# Shaping a nanobody against a GIL1/IRKI domain protein

The target was a GIL1/IRKI C-terminal domain-containing protein from commelinid plants, and the sequence used may represent just one domain of it. The site was a mostly helical surface, with hydrophobic patches among charged side chains and a short loop between helices.

Target sequence: MLSAGVFDSVLRDALRVAHRFARALAEVLRSAGWDLAAAAAAAYPGVSYSKPGHCRYALLSRVCLAMFDGFDSYQFGSTADTDMLEGIDLAIRRNESLRRFIEHSDADPMELMNSSPDCEFALFCDRKYKQLIHPGIESSLFENSECGILPVMGAAGPLYELFVAMASSIWTLHRLAWAYDPAVGIFQVGRGTEYSSVYMENIVPRKGFSVSKELGKPVRPKVGFTVVPGFRLGGTVIQCRVYLDCGTKEEGIIGSL

The binder was a 121-residue nanobody, with three recognition loops called CDR1, CDR2 and CDR3.

Starting sequence: ELQLVESGGGLVQAGGSLTVSCAASGFTLSFRPSGWSRQAPGKERELVAGIRGSGRTTYADTVKGRFTISRDNAKNTLYLQMNSLKPEDTAMYYCARSDTASLRLRKFQYWGQGTQVTVSG

This is the structural model for those sequences.
């Protein structure tokens, strides 16, 4: 039986892989001469980081933006036509999505890529790989830069294997999301949104946003950026994870993505 | 905290049987591969048995037909039933779990502390 707990469990597995990929990517970029703090500032201008190491959450945020782009479509952002999805087709699509979730959960992703280089998953990996190196992401992360990420990843390199593992995990999660009735929804929140434990959780582990009480006025933290998107399963919300912008009362910005 | 805790190891005579178990906490064993590896003194760690989210299993050639891996999803526990044990099976046995669909030994991210199995005779 498909429950919110099942989706949450699969999501947590996928996010652990995404965290490992982002960490590995940060190490590669730093050894290639990147200033990750400058890149984070370019990606999310005006965000105040409480620790220098927190700039890594900006990188994870951009990785998640790329990898989850198109998650709210049955074809995961492919150009497939949705006009064929009337009536009975929805129940068939849910059953097919569940079957493919089970099938892909058992497949070793590198073995699948090697044996079927033109399959849907392989095409998904190609699209997401290109999206990660897209000039827009590069410009926001690489401001004065040398785009060197492709040669470092290499088709057989350890970083590329992590990319494929992350892609497989998110691909599999997408198949599960579309097996639900209704399909699992995805959401993010925009900069300047007031913190709300209903929809969001602080990515920084712990209990730190009740700070300015010595002035006699509580200050509600506001979102700097979404790091990991949130999900809706009927009436159940799986919180997005956000990096909070400390201490600013300036107006929020743009709405959610 | 994510943990894998093995138990059930011990001393057993050649030809005997033993079941080891592995309790997982902090994550669910279903939908991702888990398995057992072993390391004898002076030897490299080797995958003995793996089980995928679907329940499909794989075994090292040296244990095929003698060992059976299984998983109890309700108890979040992994088992290895070892029959017809030989002195060569003497090793520290480790439980492992992956966050990906890979059963390759280097792709397991979570490991237990191990349980010693000693086969005498």
């Amino acid at each position: 039986m498909l429950s919110a707990g099942v989706f949450d469990s699969v999501l947590r597995d996928a996010l652990r892989v995404a965290h490992r990929f982002a960490r590995a990517l940060a190490e590669v970029l730093r050894s290639a001469g990147w200033d990750l703090a400058a890149a984070a500032a370019a990606a999310y201008p005006g965000v105040s980081y409480s620790k220098p190491g927190h700039c890594r959450y900006a990188l994870l945020s951009r990785v998640c933006l790329a990898m989850f782009d198109g998650f709210d479509s049955y074809q995961f952002g492919s150009t497939a036509d949705t006009d064929m999805l009337e009536g009975i087709d929805l129940a068939i699509r849910r059953n097919e999505s569940l079957r493919r979730f089970i099938e892909h959960s058992d497949a070793d992703p590198m073995e699948l890529m090697n044996s079927s280089p033109d399959c849907e998953f392989a095409l998904f990996c190609d699209r997401k790989y290109k999206q990660l190196i897209h000039p827009g992401i590069e410009s926001s992360l690489f401001e004065n830069s040398e785009c060197g990420i492709l040669p470092v990843m290499g088709a057989a390199g350890p970083l590329y294997e992590l990319f494929v593992a992350m892609a497989s995990s998110i691909w599999t999660l997408h198949r599960l999301a579309w097996a639900y009735d209704p399909a699992v929804g995805i959401f993010q929140v925009g900069r300047g949104t007031e913190y709300s434990s209903v929809y969001m959780e602080n990515i920084v582990p712990r209990k730190g946003f009740s700070v300015s009480k010595e002035l006699g006025k509580p200050v509600r933290p506001k979102v700097g950026f979404t790091v990991v998107p949130g999900f809706r399963l009927g009436g159940t919300v799986i919180q997005c994870r956000v990096y909070l912008d400390c201490g600013t009362k300036e107006e929020g910005i743009i709405g959610s993505l | 905290e994510l943990q894998l805790v093995e138990s059930g190891g011990g001393l057993v005579q050649a030809g005997g049987s033993l079941t080891v178990s592995c309790a997982a906490s902090g994550f669910t064993l279903s939908f991702r591969p888990s398995g057992w590896s072993r390391q004898a003194p002076g030897k490299e760690r080797e995958l003995v048995a793996g089980i995928r989210g679907s329940g499909r299993t794989t075994y090292a050639d040296t244990v095929k037909g003698r060992f059976t891996i299984s998983r109890d999803n309700a108890k979040n526990t992994l088992y290895l039933q070892m029959n017809s044990l030989k002195p060569e099976d003497t090793a520290m046995y480790y439980c492992a779990r992956s966050d990906t669909a890979s059963l390759r030994l280097r792709k397991f991210q979570y490991w237990g502390q191990g349980t010693q199995v000693t086969v005498s005779g």

Residues are numbered sequentially along each chain, without an antibody numbering scheme. Each step altered the best design so far, called the reference, and was compared with it. All structures and binding effects were computed rather than measured, so they may be mistaken.

## CDR3 beside the target's loop

Given Ser102His, the first variant was expected to bind about as well as the reference. The binder's serine had hydrogen-bonded to target Asp108, whereas the histidine rested against target Pro109. A polar contact was apparently traded for ring packing of similar worth, and the serine stayed.

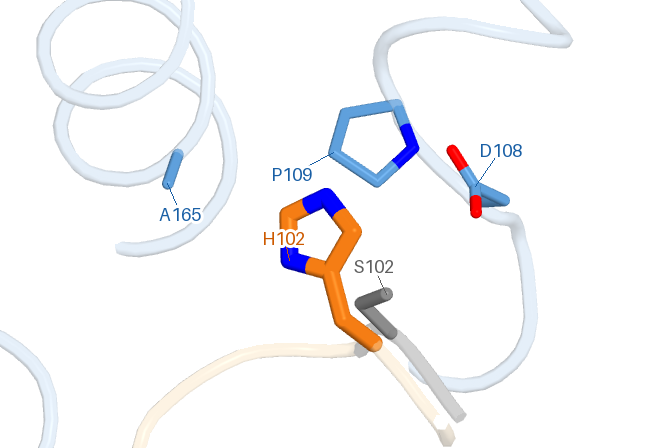
Ser102His, with the old side chain in gray, the new one in orange, and target Asp108, Pro109 and Ala165 in blue. These views use one predicted model apiece and draw its polar contacts as dashes; only those that persist from model to model count as bonds in the text.

## Polar contacts across the CDRs

Our model suggested that Arg32Ala together with Lys107Ser severely hindered recognition of the target. Binder Arg32 had donated a hydrogen bond to target Ser169, and binder Lys107 had formed a salt bridge with target Glu161. With both long, positive side chains shortened, the nanobody could not be placed reliably. This step alone could not divide the blame, and neither substitution was kept.

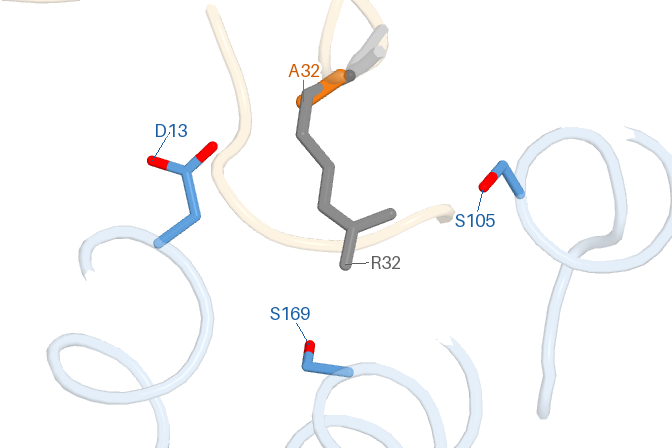
Arg32Ala beside target Asp13, Ser105 and Ser169.

Next came Ser54Thr in CDR2, which lowered predicted affinity relative to the reference. The serine had hydrogen-bonded to target Asp106 through both its backbone and its side chain. Threonine retains a hydroxyl, but its extra methyl group may have disturbed that close arrangement. The variant gave no dependable complex in which to check this, and it was dropped.

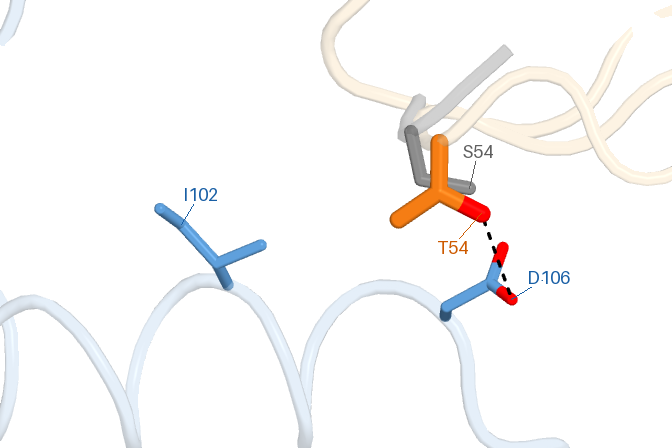
Ser54Thr with target Ile102 and Asp106.

## CDR1 on the helical face, with parts of CDR3

With Phe31Gly, the binder was expected to fall far short of the reference. The phenylalanine ring had lain against target Val6, Val10 and Phe101, a hydrophobic patch well suited to it. Glycine has no side chain to cover that patch and also loosens the backbone. Either effect could explain why no clear binding mode emerged, and the phenylalanine was retained.

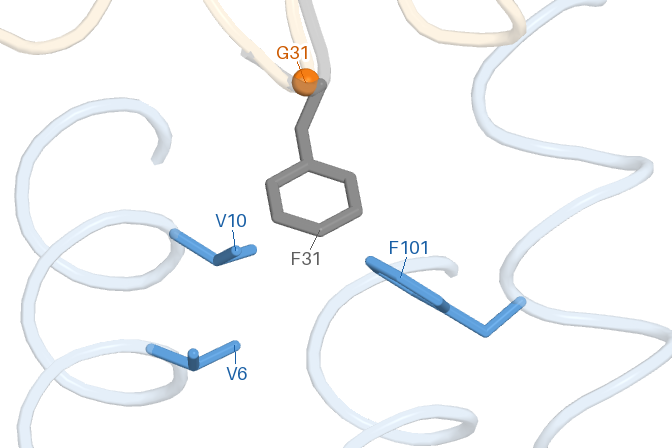
Phe31Gly, laid onto the earlier design's pose, with target Val6, Val10 and Phe101.

The model indicated that Arg32Ala alone greatly impaired recognition. Alanine could not supply the arginine's hydrogen bond to target Ser169, and the binder's placement again became uncertain. The substitution was discarded, but it showed that losing this arginine was enough for a large setback even with binder Lys107 intact.

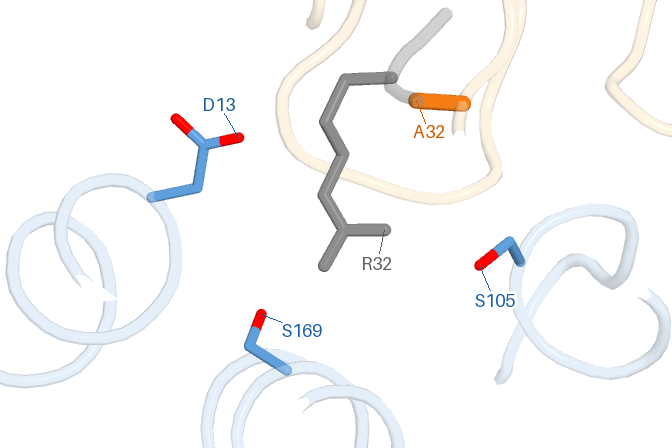
The single substitution Arg32Ala near target Asp13, Ser105 and Ser169.

The following step paired Arg32Ala with Ala101His, and computed affinity fell far below the reference. Binder Ala101, in CDR3, had only grazed the target stretch from Ser105 to Pro109. A larger side chain there did not make up for removing the arginine that reached target Ser169, and no trustworthy complex resulted. The pair was rejected, though the histidine's own effect could not be read against such a damaging partner.

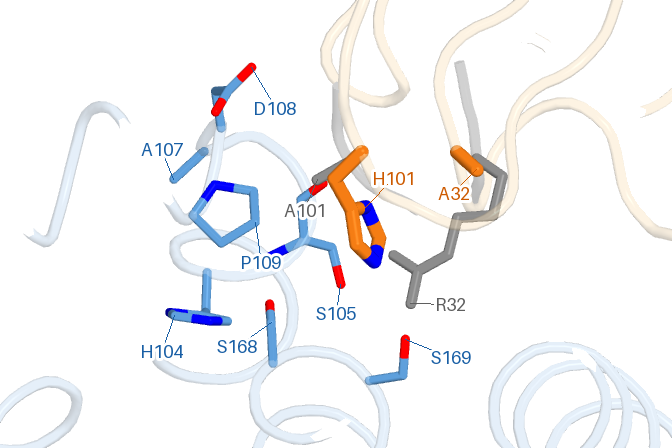
Ala101His and Arg32Ala among target residues including Ser105, Pro109, Ser168 and Ser169.

Given Phe31Tyr and Arg104Ser together, the variant was expected to roughly equal the reference. The tyrosine still lay against target Val10 and Phe101 but gave up Val6, instead touching and hydrogen-bonding to target Asp13. Binder Arg104 had formed a salt bridge with target Asp108, while its serine replacement found no lasting partner.

Elsewhere, binder Gln109 gained a hydrogen bond to target Arg20, and binder Asp99 stopped packing against target Arg16. The gains and losses seemed to cancel, and the reference stood.

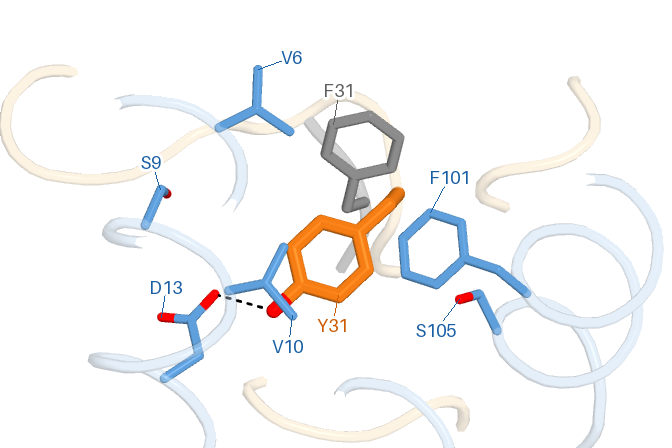
Phe31Tyr with target Val6, Ser9, Val10, Asp13, Phe101 and Ser105.

Our model suggested that Arg32Gln sharply weakened recognition. Glutamine can donate hydrogen bonds, as the arginine had to target Ser169, but it is shorter and uncharged. The variant had no well-defined position on the target and was set aside. Polarity alone appeared insufficient here.

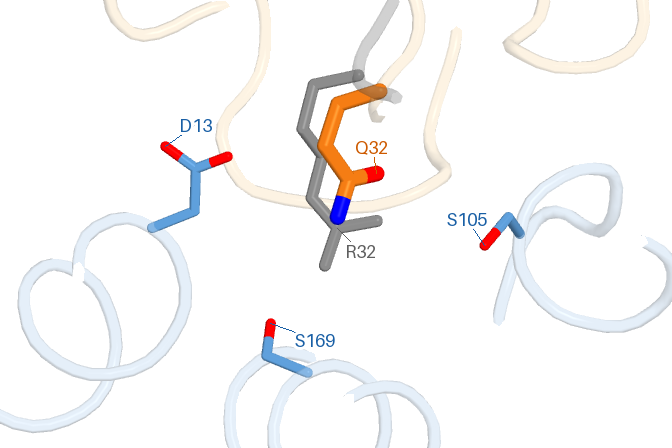
Arg32Gln alongside target Asp13, Ser105 and Ser169.

Phe31Tyr was then taken by itself, and predicted affinity was lowered. The phenylalanine's fit against target Val6, Val10 and Phe101 gave way to an unresolved binding mode, so the tyrosine was not adopted. A hydroxyl may be awkward beside this greasy patch, yet the same tyrosine had been tolerated alongside Arg104Ser. The contacts did not explain that difference.

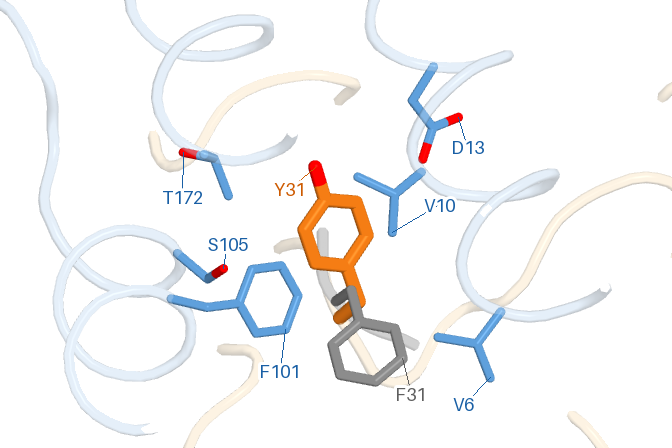
Phe31Tyr alone, with target residues including Val6, Val10, Asp13 and Phe101.

Carrying Arg32Tyr, the nanobody was expected to bind far less well than the reference. A rigid aromatic ring replaced the flexible side chain that had reached target Ser169, and no convincing complex was found. Arginine stayed. With small, polar and aromatic replacements all faring badly, its combination of reach and positive charge probably mattered, perhaps helped by the nearby target Asp13.

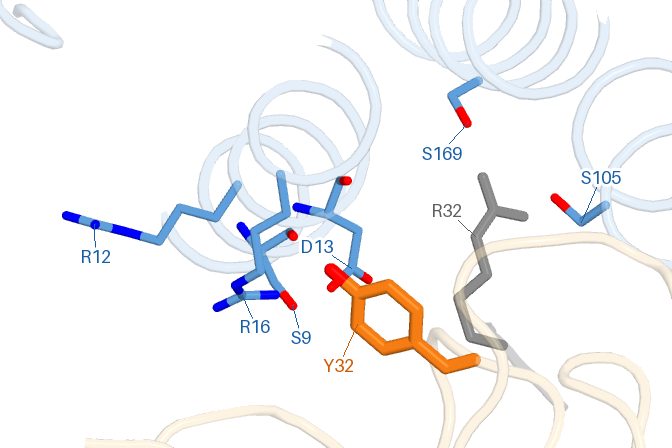
Arg32Tyr, laid onto the earlier design's pose, with target residues including Arg12, Asp13, Arg16 and Ser169.

## Around the target's Asp106 and Asp13

According to the model, Arg56Ile with Arg97Tyr strongly hindered recognition. Binder Arg56 had formed a salt bridge with target Asp106, and binder Arg97 another with target Asp13. Neutral replacements removed both pairings and left the binder's orientation in doubt. Any relief of the repulsion between binder Arg97 and target Arg16 was evidently too little. Both substitutions were dropped, with their separate costs unknown.

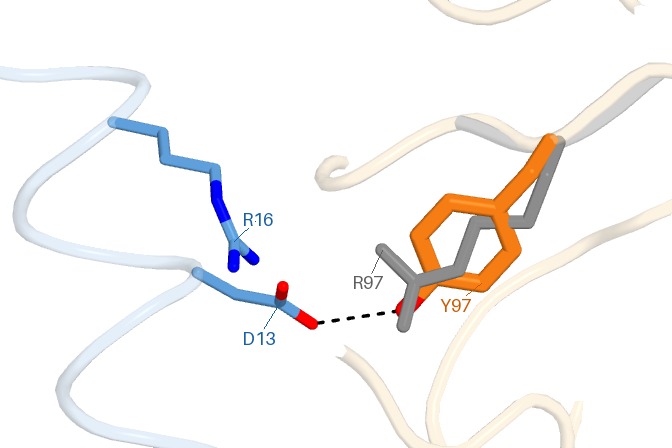
Arg97Tyr next to target Asp13 and Arg16.

Another step combined Gly53Ala with Arg56Lys, and modelled affinity rose above the reference. Binder Gly53 had only brushed target Asp106, but the alanine's backbone hydrogen-bonded to it. The lysine, although still positive, lost the arginine's salt bridge to that aspartate and made no persistent contact. Farther away, binder Phe31 gained packing against target Ser9, and binder Asp99 against target Val17.

Alanine is less flexible than glycine and may have steadied CDR2 in a useful shape, although neither substitution was tested alone. Both were carried into the new reference.

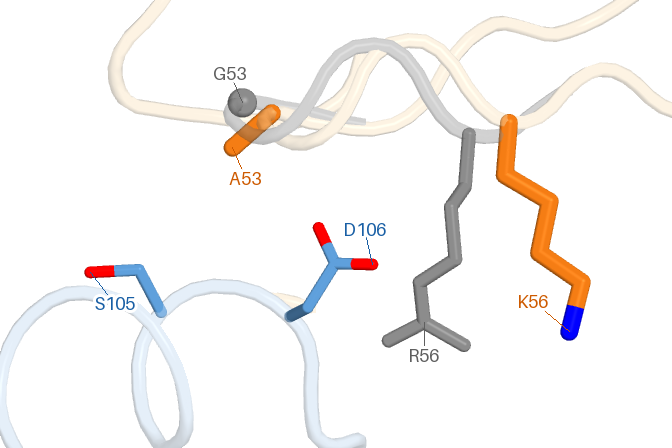
Gly53Ala and Arg56Lys with target Ser105 and Asp106.

Given Ala53Phe, the variant was expected to surpass that reference in binding. The backbone hydrogen bond to target Asp106 survived, and the new ring settled against target Ile102 and Ser105. The gain plausibly came from covering more of the helix, including a hydrophobic isoleucine, without sacrificing the polar anchor. This design became the reference.

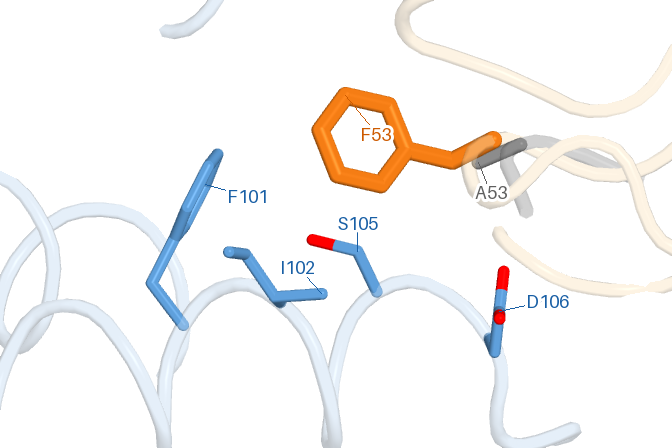
Ala53Phe beside target Phe101, Ile102, Ser105 and Asp106.

## CDR3 between the helices

Our model suggested that Ala101His enhanced recognition. The binder's alanine had made only glancing contact with target Ser105, Ala107, Asp108 and Pro109. Histidine reached farther, packing against target Ser105 and Thr172 and hydrogen-bonding to target Ser168. A ring with polar nitrogens suits such a hydroxyl-lined surface because it can fill space while offering hydrogen bonds.

The histidine joined the reference. Its earlier poor showing had most likely reflected the accompanying Arg32Ala, although CDR2 had also changed since then.

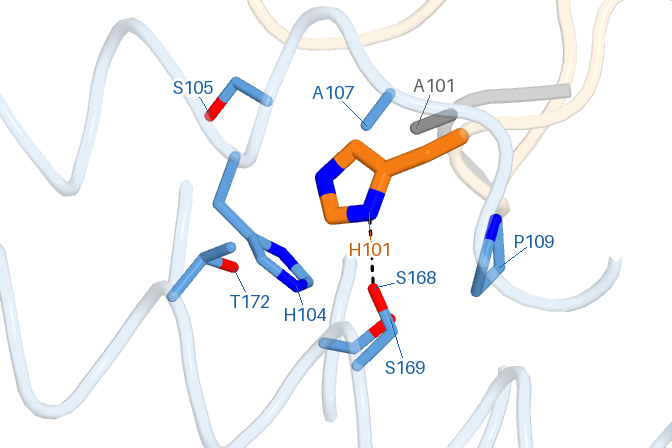
Ala101His among target residues including Ser105, Pro109, Ser168 and Thr172.

## The target's Glu161 and the surface facing CDR2

With Arg106Lys in CDR3, predicted affinity was neither clearly raised nor lowered. The binder's arginine had formed a salt bridge with target Glu161, while the shorter lysine held no steady contact. That bridge seemed to add little, perhaps because binder Lys107 could pair with the same glutamate. The reference was unchanged.

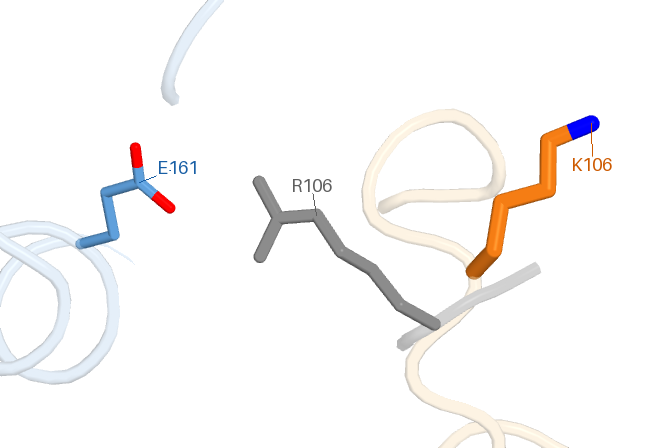
Arg106Lys near target Glu161.

Given Phe53Gly, the binder was expected to fall far behind the reference. By now the ring lay against target Phe101 as well as Ile102 and Ser105, with its backbone bonded to target Asp106. Without it, the complex could not be modelled with confidence, so the phenylalanine was kept.

Lost packing and a looser loop were likely contributors. However, the starting design had docked with glycine here, so the effect probably also depended on the intervening substitutions, such as the loss of binder Arg56 and its salt bridge.

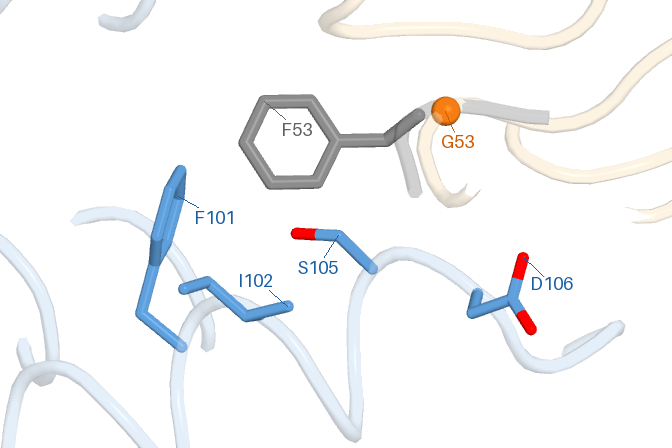
Phe53Gly with target Phe101, Ile102, Ser105 and Asp106.

The model suggested that Arg106Leu left recognition essentially unaffected. Leucine could not replace the salt bridge to target Glu161 and found no other stable contact. The bridge from binder Arg104 to target Asp108 disappeared too. Both pairings looked dispensable, as salt bridges often are when water competes for the charges, and the reference remained in place.

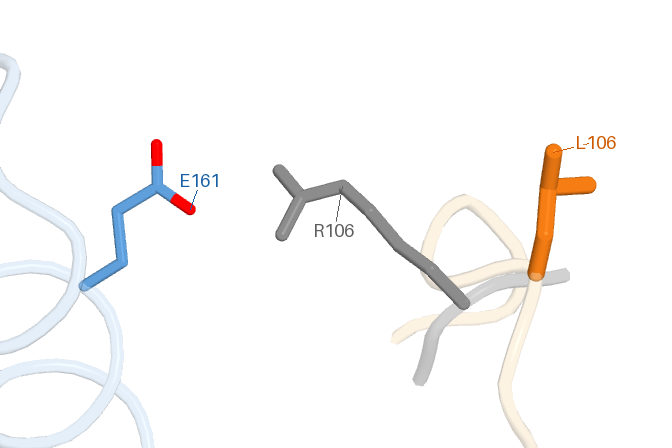
Arg106Leu beside target Glu161.

## The whole interface

The best design carried Gly53Phe, Arg56Lys and Ala101His relative to the start. It was predicted to bind far better than the starting nanobody, and its interface was modelled with confidence.

Final sequence: ELQLVESGGGLVQAGGSLTVSCAASGFTLSFRPSGWSRQAPGKERELVAGIRFSGKTTYADTVKGRFTISRDNAKNTLYLQMNSLKPEDTAMYYCARSDTHSLRLRKFQYWGQGTQVTVSG

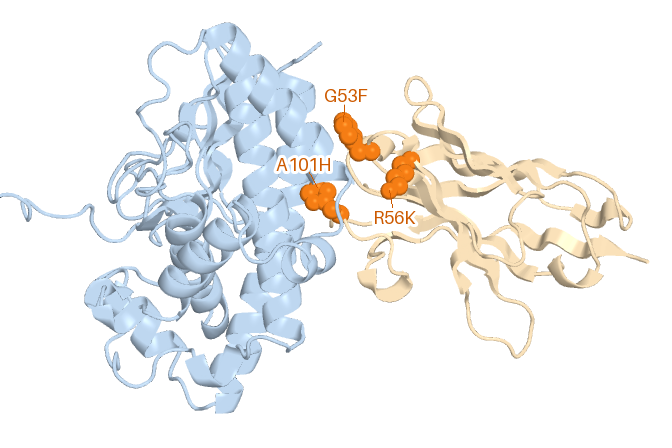
The final complex, with the target in pale blue, the binder in pale orange, and side chains that differ from the start as orange spheres.

The predictions favored a binder with a well-matched ring in each CDR. Binder Phe31 covered target Val6, Ser9 and Val10, while binder Phe53 covered target Phe101, Ile102 and Ser105. The more polar surface around target Ser168 and Thr172 suited histidine at binder position 101.

They also favored keeping the polar anchors. Binder position 32 needed arginine, which in the final complex bonded to target Ser169 and lay against target Asp13. Binder Arg52, Ser54 and the backbone of Phe53 gathered around target Asp106, with serine preferred to threonine at position 54. The salt bridge from binder Arg97 to target Asp13 looked worth preserving, though it was never tested alone.

Binder positions 102 and 106 were more forgiving, and positions 56 and 104 tolerated change in particular combinations. The choices to avoid, on these predictions, were replacing binder Arg32, stripping its Phe31 or Phe53 down to glycine, introducing Phe31Tyr by itself, and neutralizing its Arg56 and Arg97 together.